The starting design is an antibody Fv that sits across several strands of the WWE domain of human DTX2, a probable E3 ubiquitin-protein ligase. Every structure and outcome here is a prediction, with no measurements behind it.

Target: SLVQVYTSPAAVAVWEWQDGLGTWHPYSATVCSFIEQQFVQQKGQRFGLGSLAHSIPLGQADPSLAPYIIDLPSWTQFRQDTGTMRAVRR

Starting design: VH: QITLKESGPTLVKPTQTLTLTCTVSGFSVSSSVVHWIRQPPGKALEWLGVILGSGYKKYNAAFMSRLTITKDNSKNQVVLTMNNMDPVDTATYYCARYSGYVLAIGYWGQGTLVTVSS VL: DIQMTQSPSSLSASVGDRVTITCKASQDIDDYLAWYQQKPGKAPKLLIYDASNRATGVPDRFSGSGYGTDFTFTISSLQPEDIATYFCQQYASSPYTFGQGTKLEIK

Here is the predicted structure of the unmutated complex.
């Protein structure tokens, strides 16, 4: 290729989860981009204009996060094997 | 104003299936976390399961072989189905919603007493 | 499953007394612990969340503390309307288990 396009990932939004002490932690840039892509896609769906309907399996963006989903409609990170829930924000 | 209300039969015979409906107002089941919890008379509360806004569910393993939680977004309802009822399942059944940004349970229905007897 | 053990199971105190109830988790739950008040025939009411934070509208006399496995709930000056059963709940891991409760009576 003649040029590698050096665009910052369009991680305009930073997605964060809240730990047990109330502190907010950002997801990695790759995971943020993945969540943001799913978020934009769900908001743009015909039957769900401005509504969220799906959970996002984080293992698709980062295998080390395989047990985790983001439940977009309820703004919750859920760990499938333990049931641990954490608040999520954009 | 956020409200939840349980409805369904108050008397069920052993082996029958219990179906309870949680009808909510002031929020949408499509965007919230709703739990089912029961309290046998004079005993501790027991968590039965949860359904997330997407419809993802998690059940207490002790009940999962006979428990189903579903929801109907258009009716704004969450439904509990419990098969093969036994007298030990006599309890007040509650549906409840998380507080929102806080994951603790902040909103409870009034509860409905279900008695299982011959 | 995480077991939640409360102490004491019941207690009797006078108006104005300081009341302390403890809750012990069988394994580390960080601060994912709530305290509820339940009056006879009523649904539980959330008082404290994340171990130490008062829920909206809860009077200042109610407080909580702890992290990990050992948690304490305190009523700094008992009022007549505080007659109830109090219980903790962990929400760190499913099943989200409850303590057996502490029945509080006023002399």

Numbering is sequential along each chain. Binder residues are marked heavy or light, and unmarked residues are the target's. Heavy CDR2 lies over Asp71 and Phe78, heavy CDR3 reaches Met85, light CDR1 meets Gly20 and Arg86, and light CDR3 hydrogen-bonds along Thr82 to Thr84.

## Candidate 1

Hypothetically, would heavy serine 30 to tryptophan with heavy lysine 58 to tyrosine make binding worse or better?

Worse, by prediction. Heavy Trp30 reaches Arg46 and Pro73, but heavy Tyr58 trades a backbone hydrogen bond at Gln80 for one at Asp81, and two light-chain bonds to Thr82 disappear. Either replacement could be responsible.

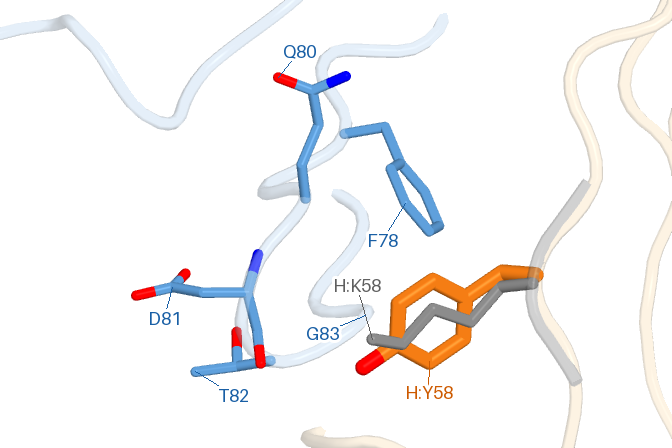
Heavy lysine 58 to tyrosine near Phe78 and Gln80, with the old side chain gray, the new orange and target residues blue. Throughout, dashed lines are the polar contacts of just the one model drawn; some don't hold up in repeat predictions, and the text doesn't count them.

## Candidate 2

Is heavy glycine 53 to asparagine with light alanine 92 to phenylalanine harmful or helpful to the modelled complex?

Very harmful. Both original residues hydrogen-bond through their backbones, to Asp71 and Thr84 respectively. Larger side chains may crowd these close approaches, though no reliable pose emerges to show it.

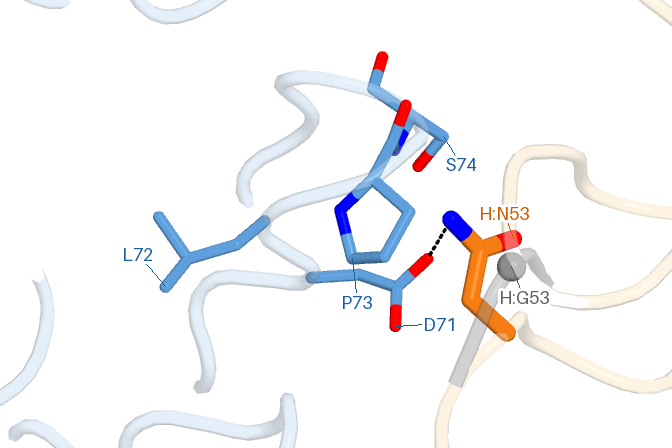
Heavy glycine 53 to asparagine beside Asp71 and Pro73.

## Candidate 3

Up, down or flat: predicted binding after heavy lysine 58 to arginine, heavy tyrosine 98 to phenylalanine, light tyrosine 32 to phenylalanine and light serine 94 to valine?

Probably down. Heavy Arg58 adds a hydrogen bond to Asp81's backbone, but three hydroxyls go, along with bonds to Ser74, Gly20, Arg86 and Thr82. Those losses may outweigh the gain.

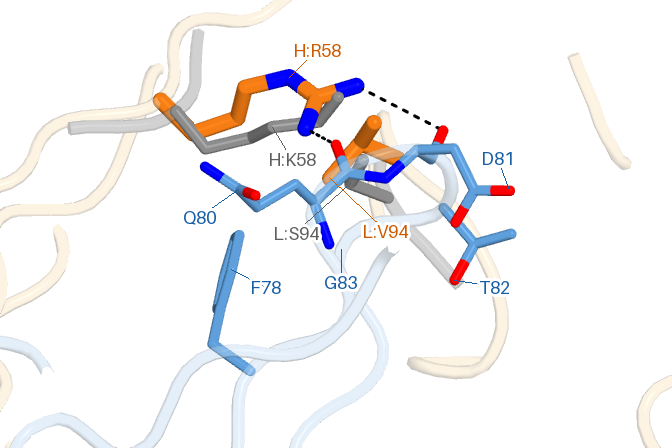
Heavy lysine 58 to arginine and light serine 94 to valine around Asp81 and Thr82.

## Candidate 4

Do heavy tyrosine 56 to serine, heavy lysine 58 to histidine, heavy tyrosine 101 to lysine and light serine 93 to tyrosine weaken or strengthen predicted binding?

They weaken it, and the binder's placement becomes uncertain. One possible cost is the ring of heavy Tyr56, which covers Ile69, Phe78 and Gln80 as serine cannot.

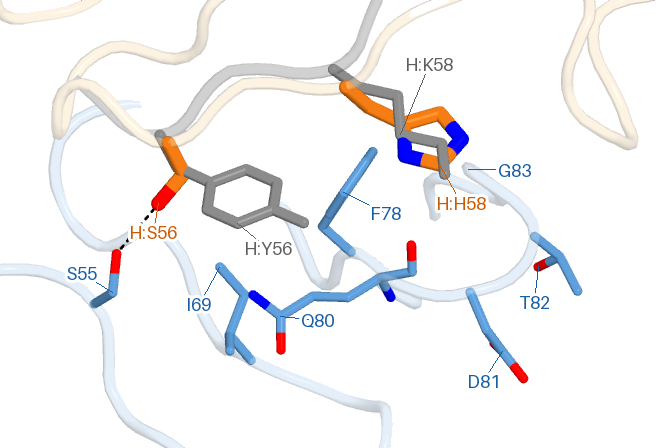
Heavy lysine 58 to histidine and heavy tyrosine 56 to serine near Ile69 and Phe78.

## Candidate 5

What would you expect from heavy glycine 53 to isoleucine?

Expect much weaker binding. No dependable pose forms. Glycine brings its backbone within hydrogen-bonding reach of Asp71, and a branched side chain probably leaves no room for that approach.

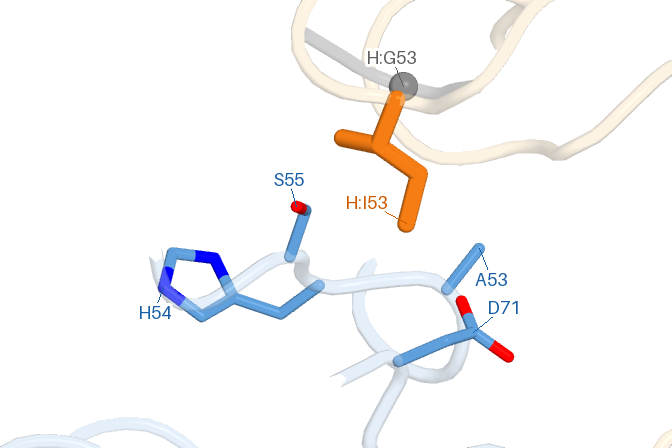
Heavy glycine 53 to isoleucine near His54 and Asp71, with the old binder overlaid on the new pose.

## Candidate 6

Hypothetically, would heavy serine 54 to arginine with light tyrosine 96 to serine make binding worse or better?

Far worse, as computed, with no settled pose. Two anchors change at once: heavy Ser54 hydrogen-bonds twice to Asp71, while light Tyr96 bonds to Gly83's backbone and rests against Met85.

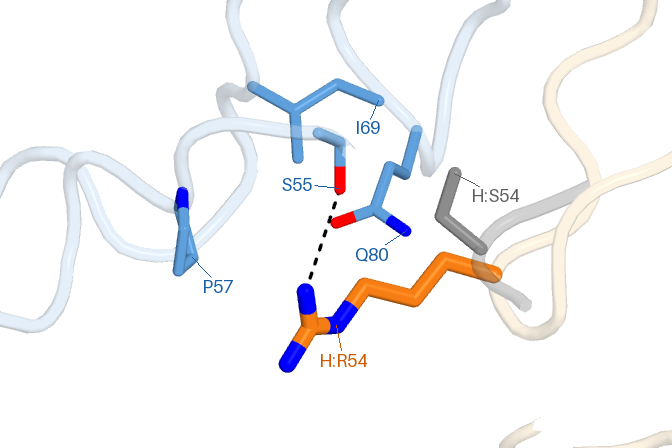
Heavy serine 54 to arginine near Ser55 and Ile69, with the old binder overlaid on the new pose.

## Candidate 7

Is heavy serine 30 to tyrosine with light alanine 92 to arginine harmful or helpful to the modelled complex?

Helpful, and this becomes the current lead. Where serine only grazed the target, heavy Tyr30 lies against His54 and Pro73 and hydrogen-bonds to His54. Light Arg92 adds a bond to Thr84, though its positive charge sits near Arg86. The new contacts seem to outweigh any repulsion.

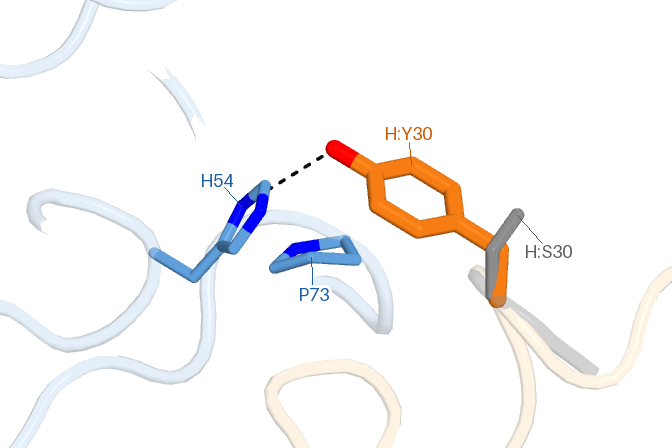
Heavy serine 30 to tyrosine beside His54 and Pro73.

## Candidate 8

Up, down or flat: predicted binding after heavy leucine 103 to methionine?

Slightly up, and the replacement is kept. Leucine touches Met85 and Arg86, whereas methionine touches Met85 and Ala87. Its flexible, unbranched chain may follow this strand a little better.

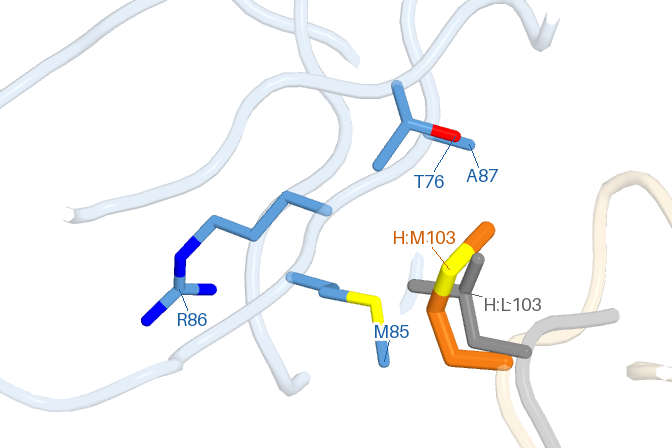
Heavy leucine 103 to methionine along Met85, Arg86 and Ala87.

## Candidate 9

Do heavy tyrosine 101 to threonine, light arginine 92 to glycine, light serine 93 to aspartate and light serine 94 to alanine weaken or strengthen predicted binding?

They strengthen it slightly, and all four carry forward. Heavy Thr101 and light Asp93 turn glancing contacts into packing against Ala87 and Thr82 respectively, and light Ala94 keeps the backbone pairing with Thr82. Light Gly92 gives up the Thr84 bonds but removes the positive charge beside Arg86, which may compensate.

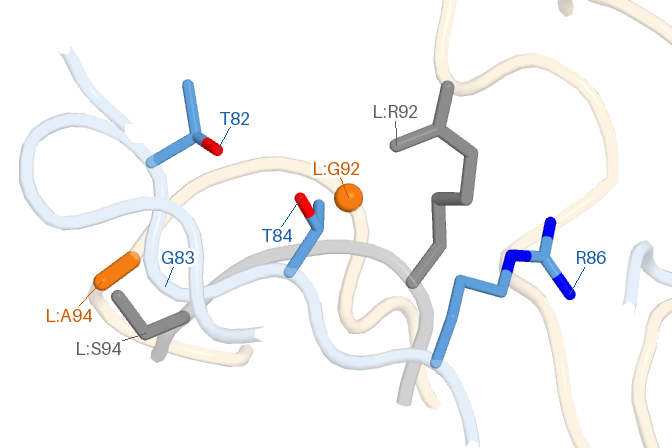
Light arginine 92 to glycine and light serine 94 to alanine near Thr82 and Arg86.

## Candidate 10

What would you expect from heavy serine 31 to threonine with light tyrosine 91 to leucine?

Expect stronger binding; both join the current lead. Heavy Thr31 settles against Pro73, perhaps through its extra methyl group, while light 91 only brushes Thr84 before and after. Heavy Tyr98 also exchanges its Ser74 hydrogen bond for contact with Met85. Neither replacement can take sole credit.

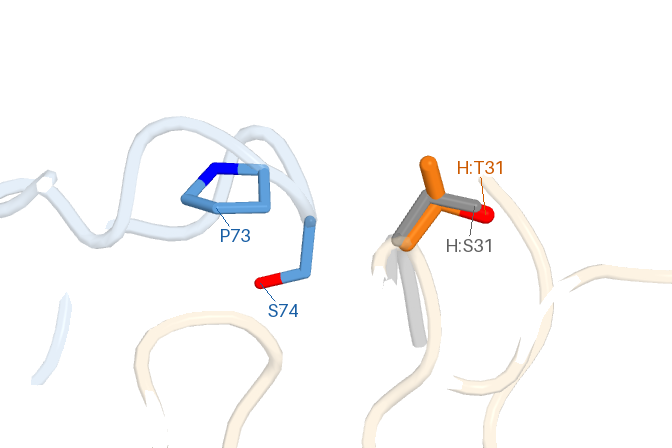
Heavy serine 31 to threonine beside Pro73 and Ser74.

## Candidate 11

Hypothetically, would heavy methionine 103 to phenylalanine with light aspartate 50 to histidine make binding worse or better?

Worse, in the model. Heavy Phe103 reaches Gln18 but leaves Met85 and Ala87, and Arg86 loses its salt bridges to light Asp50 and light Asp31. Both packing and charge pairing plausibly suffer.

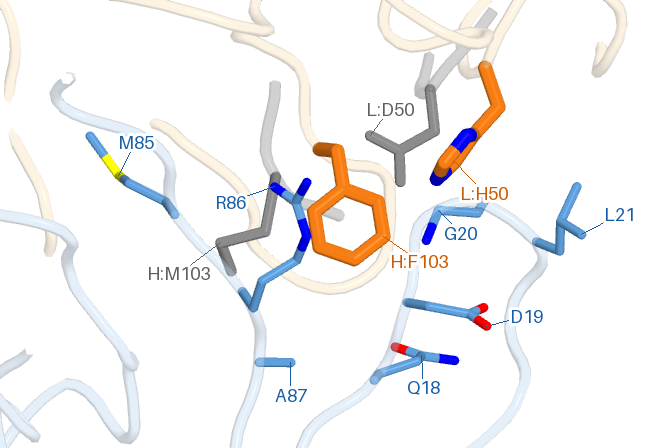
Heavy methionine 103 to phenylalanine and light aspartate 50 to histidine around Gly20 and Arg86.

## Candidate 12

Is heavy glycine 53 to tryptophan harmful or helpful to the modelled complex?

Very harmful, leaving no trustworthy pose. As with asparagine and isoleucine, the likely trouble is a side chain where the backbone needs to approach Asp71.

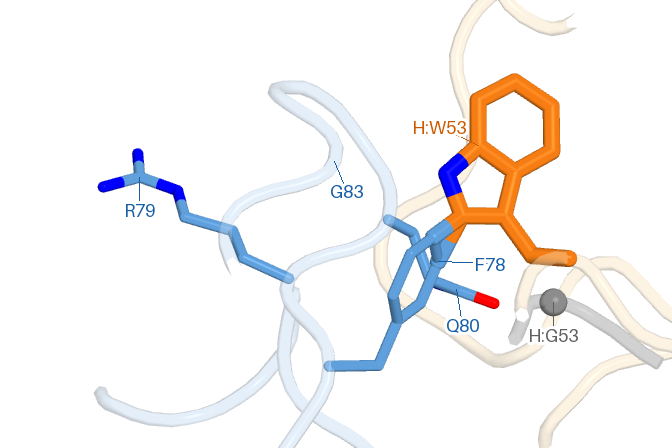
Heavy glycine 53 to tryptophan near Phe78 and Gln80, with the old binder overlaid on the new pose.

## Candidate 13

Up, down or flat: predicted binding after heavy tyrosine 30 to alanine, heavy lysine 58 to leucine, heavy isoleucine 105 to leucine and light aspartate 93 to serine?

Far down. Heavy Ala30 loses His54, and heavy Leu58 keeps Phe78 but cannot hydrogen-bond to Gln80. Light Ser93 gains a bond to Thr82, apparently too little to compensate. Heavy 105 makes no lasting contact either way.

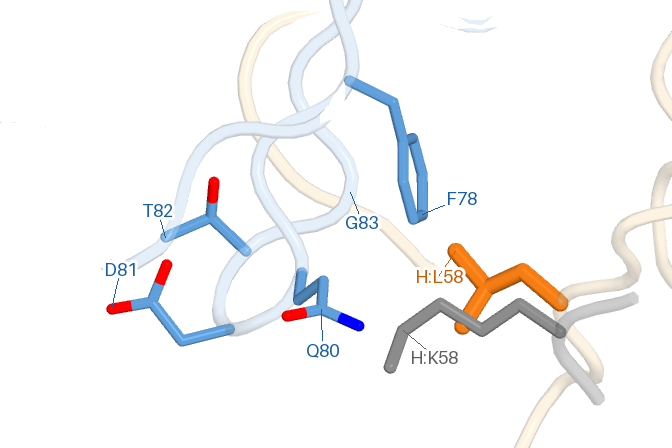
Heavy lysine 58 to leucine near Phe78 and Gln80.

## Candidate 14

Do heavy leucine 52 to arginine, light aspartate 31 to glutamine, light aspartate 50 to threonine and light aspartate 93 to threonine weaken or strengthen predicted binding?

They weaken it greatly, and the pose is unresolved. Both salt-bridge partners of Arg86 vanish, and a long charged side chain replaces the leucine against Asp71 and Phe78. Either change could be costly.

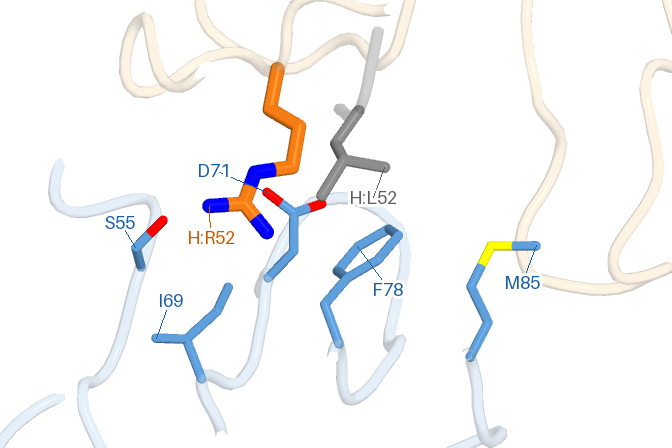
Heavy leucine 52 to arginine near Asp71 and Phe78.

## Candidate 15

What would you expect from heavy threonine 31 to tyrosine?

Expect roughly unchanged binding, so threonine stays. Both residues rest on Pro73, and the larger ring finds no additional partner.

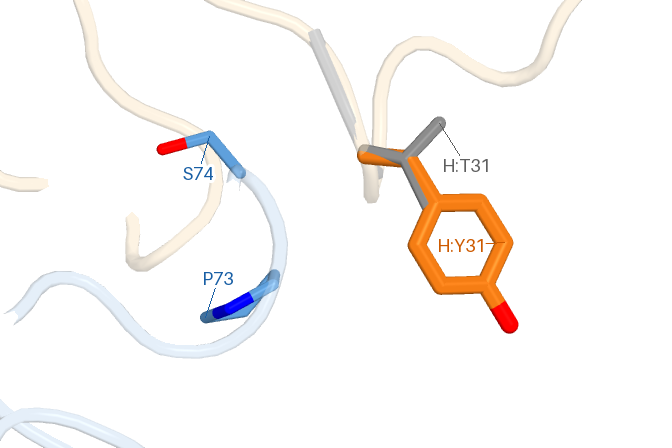
Heavy threonine 31 to tyrosine beside Pro73 and Ser74.

## Candidate 16

Hypothetically, would heavy tyrosine 30 to serine, heavy lysine 58 to arginine, heavy threonine 101 to glycine and light alanine 94 to serine make binding worse or better?

Far worse, by prediction. Heavy Ser30 loses His54, and heavy Gly101 gives up packing against Trp24 and Ala87. Heavy Arg58 adds a bond to Asp81, while light Ser94 keeps the backbone pairing with Thr82.

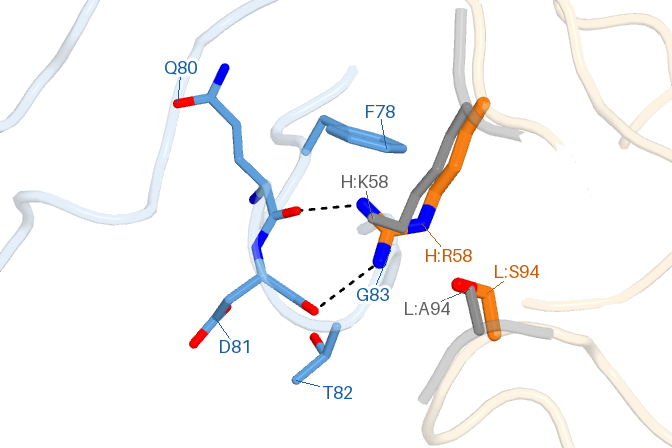
Heavy lysine 58 to arginine and light alanine 94 to serine around Asp81 and Thr82.

## Candidate 17

Is heavy lysine 58 to arginine with only light alanine 94 to serine harmful or helpful to the modelled complex?

Harmful. Heavy Arg58 again bonds to Asp81 but leaves Phe78, and heavy Gly53 loses its bond to Asp71. The larger drop in candidate 16 suggests that heavy Tyr30, heavy Thr101 or both contribute.

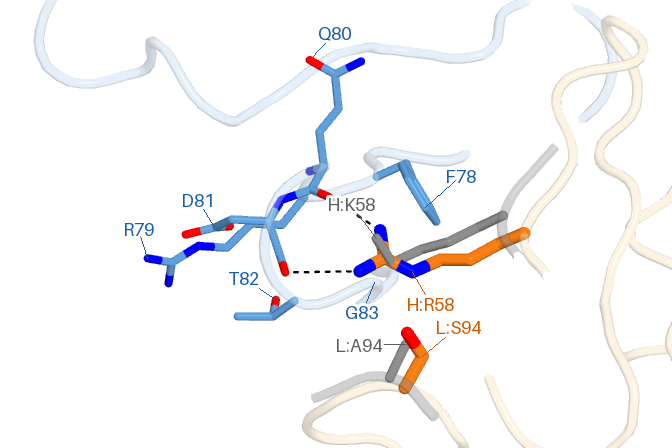
Heavy lysine 58 to arginine and light alanine 94 to serine near Phe78 and Thr82.

## Candidate 18

Up, down or flat: predicted binding after light aspartate 93 to histidine?

Far down. Histidine packs against Thr82, which aspartate only skims in the current lead. Arg86 switches its salt bridge from light Asp31 to light Asp30, and contacts with Thr84 and Ala87 are lost. Added bulk or lost charge may shift the interface, but the contacts do not explain so large a drop.

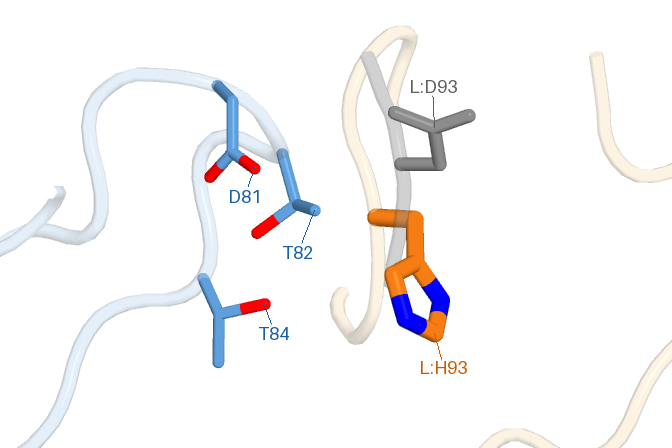
Light aspartate 93 to histidine near Asp81, Thr82 and Thr84.

## What does this target want?

The best design is candidate 10, which also carries the replacements kept from candidates 7, 8 and 9. It is predicted to bind far better than the start, with moderate confidence in its interface.

Final design: VH: QITLKESGPTLVKPTQTLTLTCTVSGFSVYTSVVHWIRQPPGKALEWLGVILGSGYKKYNAAFMSRLTITKDNSKNQVVLTMNNMDPVDTATYYCARYSGTVMAIGYWGQGTLVTVSS VL: DIQMTQSPSSLSASVGDRVTITCKASQDIDDYLAWYQQKPGKAPKLLIYDASNRATGVPDRFSGSGYGTDFTFTISSLQPEDIATYFCQQLGDAPYTFGQGTKLEIK

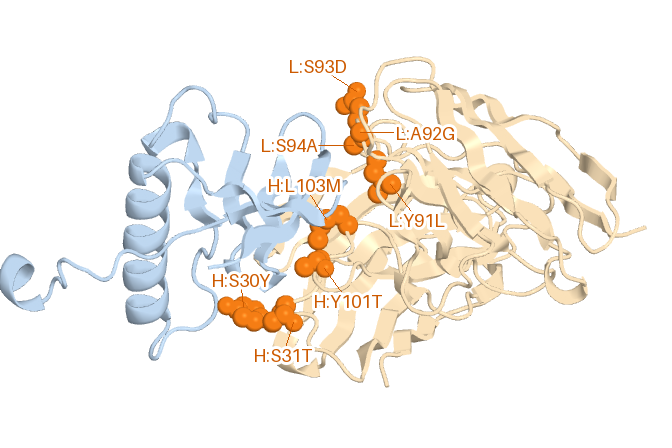
The final complex, with the target pale blue, the binder pale orange and side chains that differ from the start as orange spheres.

The predictions favor a close-fitting heavy CDR2: heavy Gly53 and heavy Ser54 at Asp71, with heavy Leu52, heavy Tyr56 and heavy Lys58 around Phe78. They also favor a hydrogen-bonding ring at heavy 30 for His54, threonine or tyrosine at heavy 31 for Pro73, compact heavy Thr101 at Ala87, and flexible heavy Met103 along Met85 to Ala87.

Around Arg86, they favor acidic side chains at light 31 and light 50, supported by light Tyr32. Along Thr82 and Gly83, they favor light Asp93, the backbone of a small light Ala94 and the hydroxyl-bearing ring of light Tyr96.

The clearest things to avoid are a bulky side chain at heavy 53 and histidine at light 93. Every candidate replacing heavy Lys58 also fares worse or probably worse, though that preference, like most here, rests on combined replacements.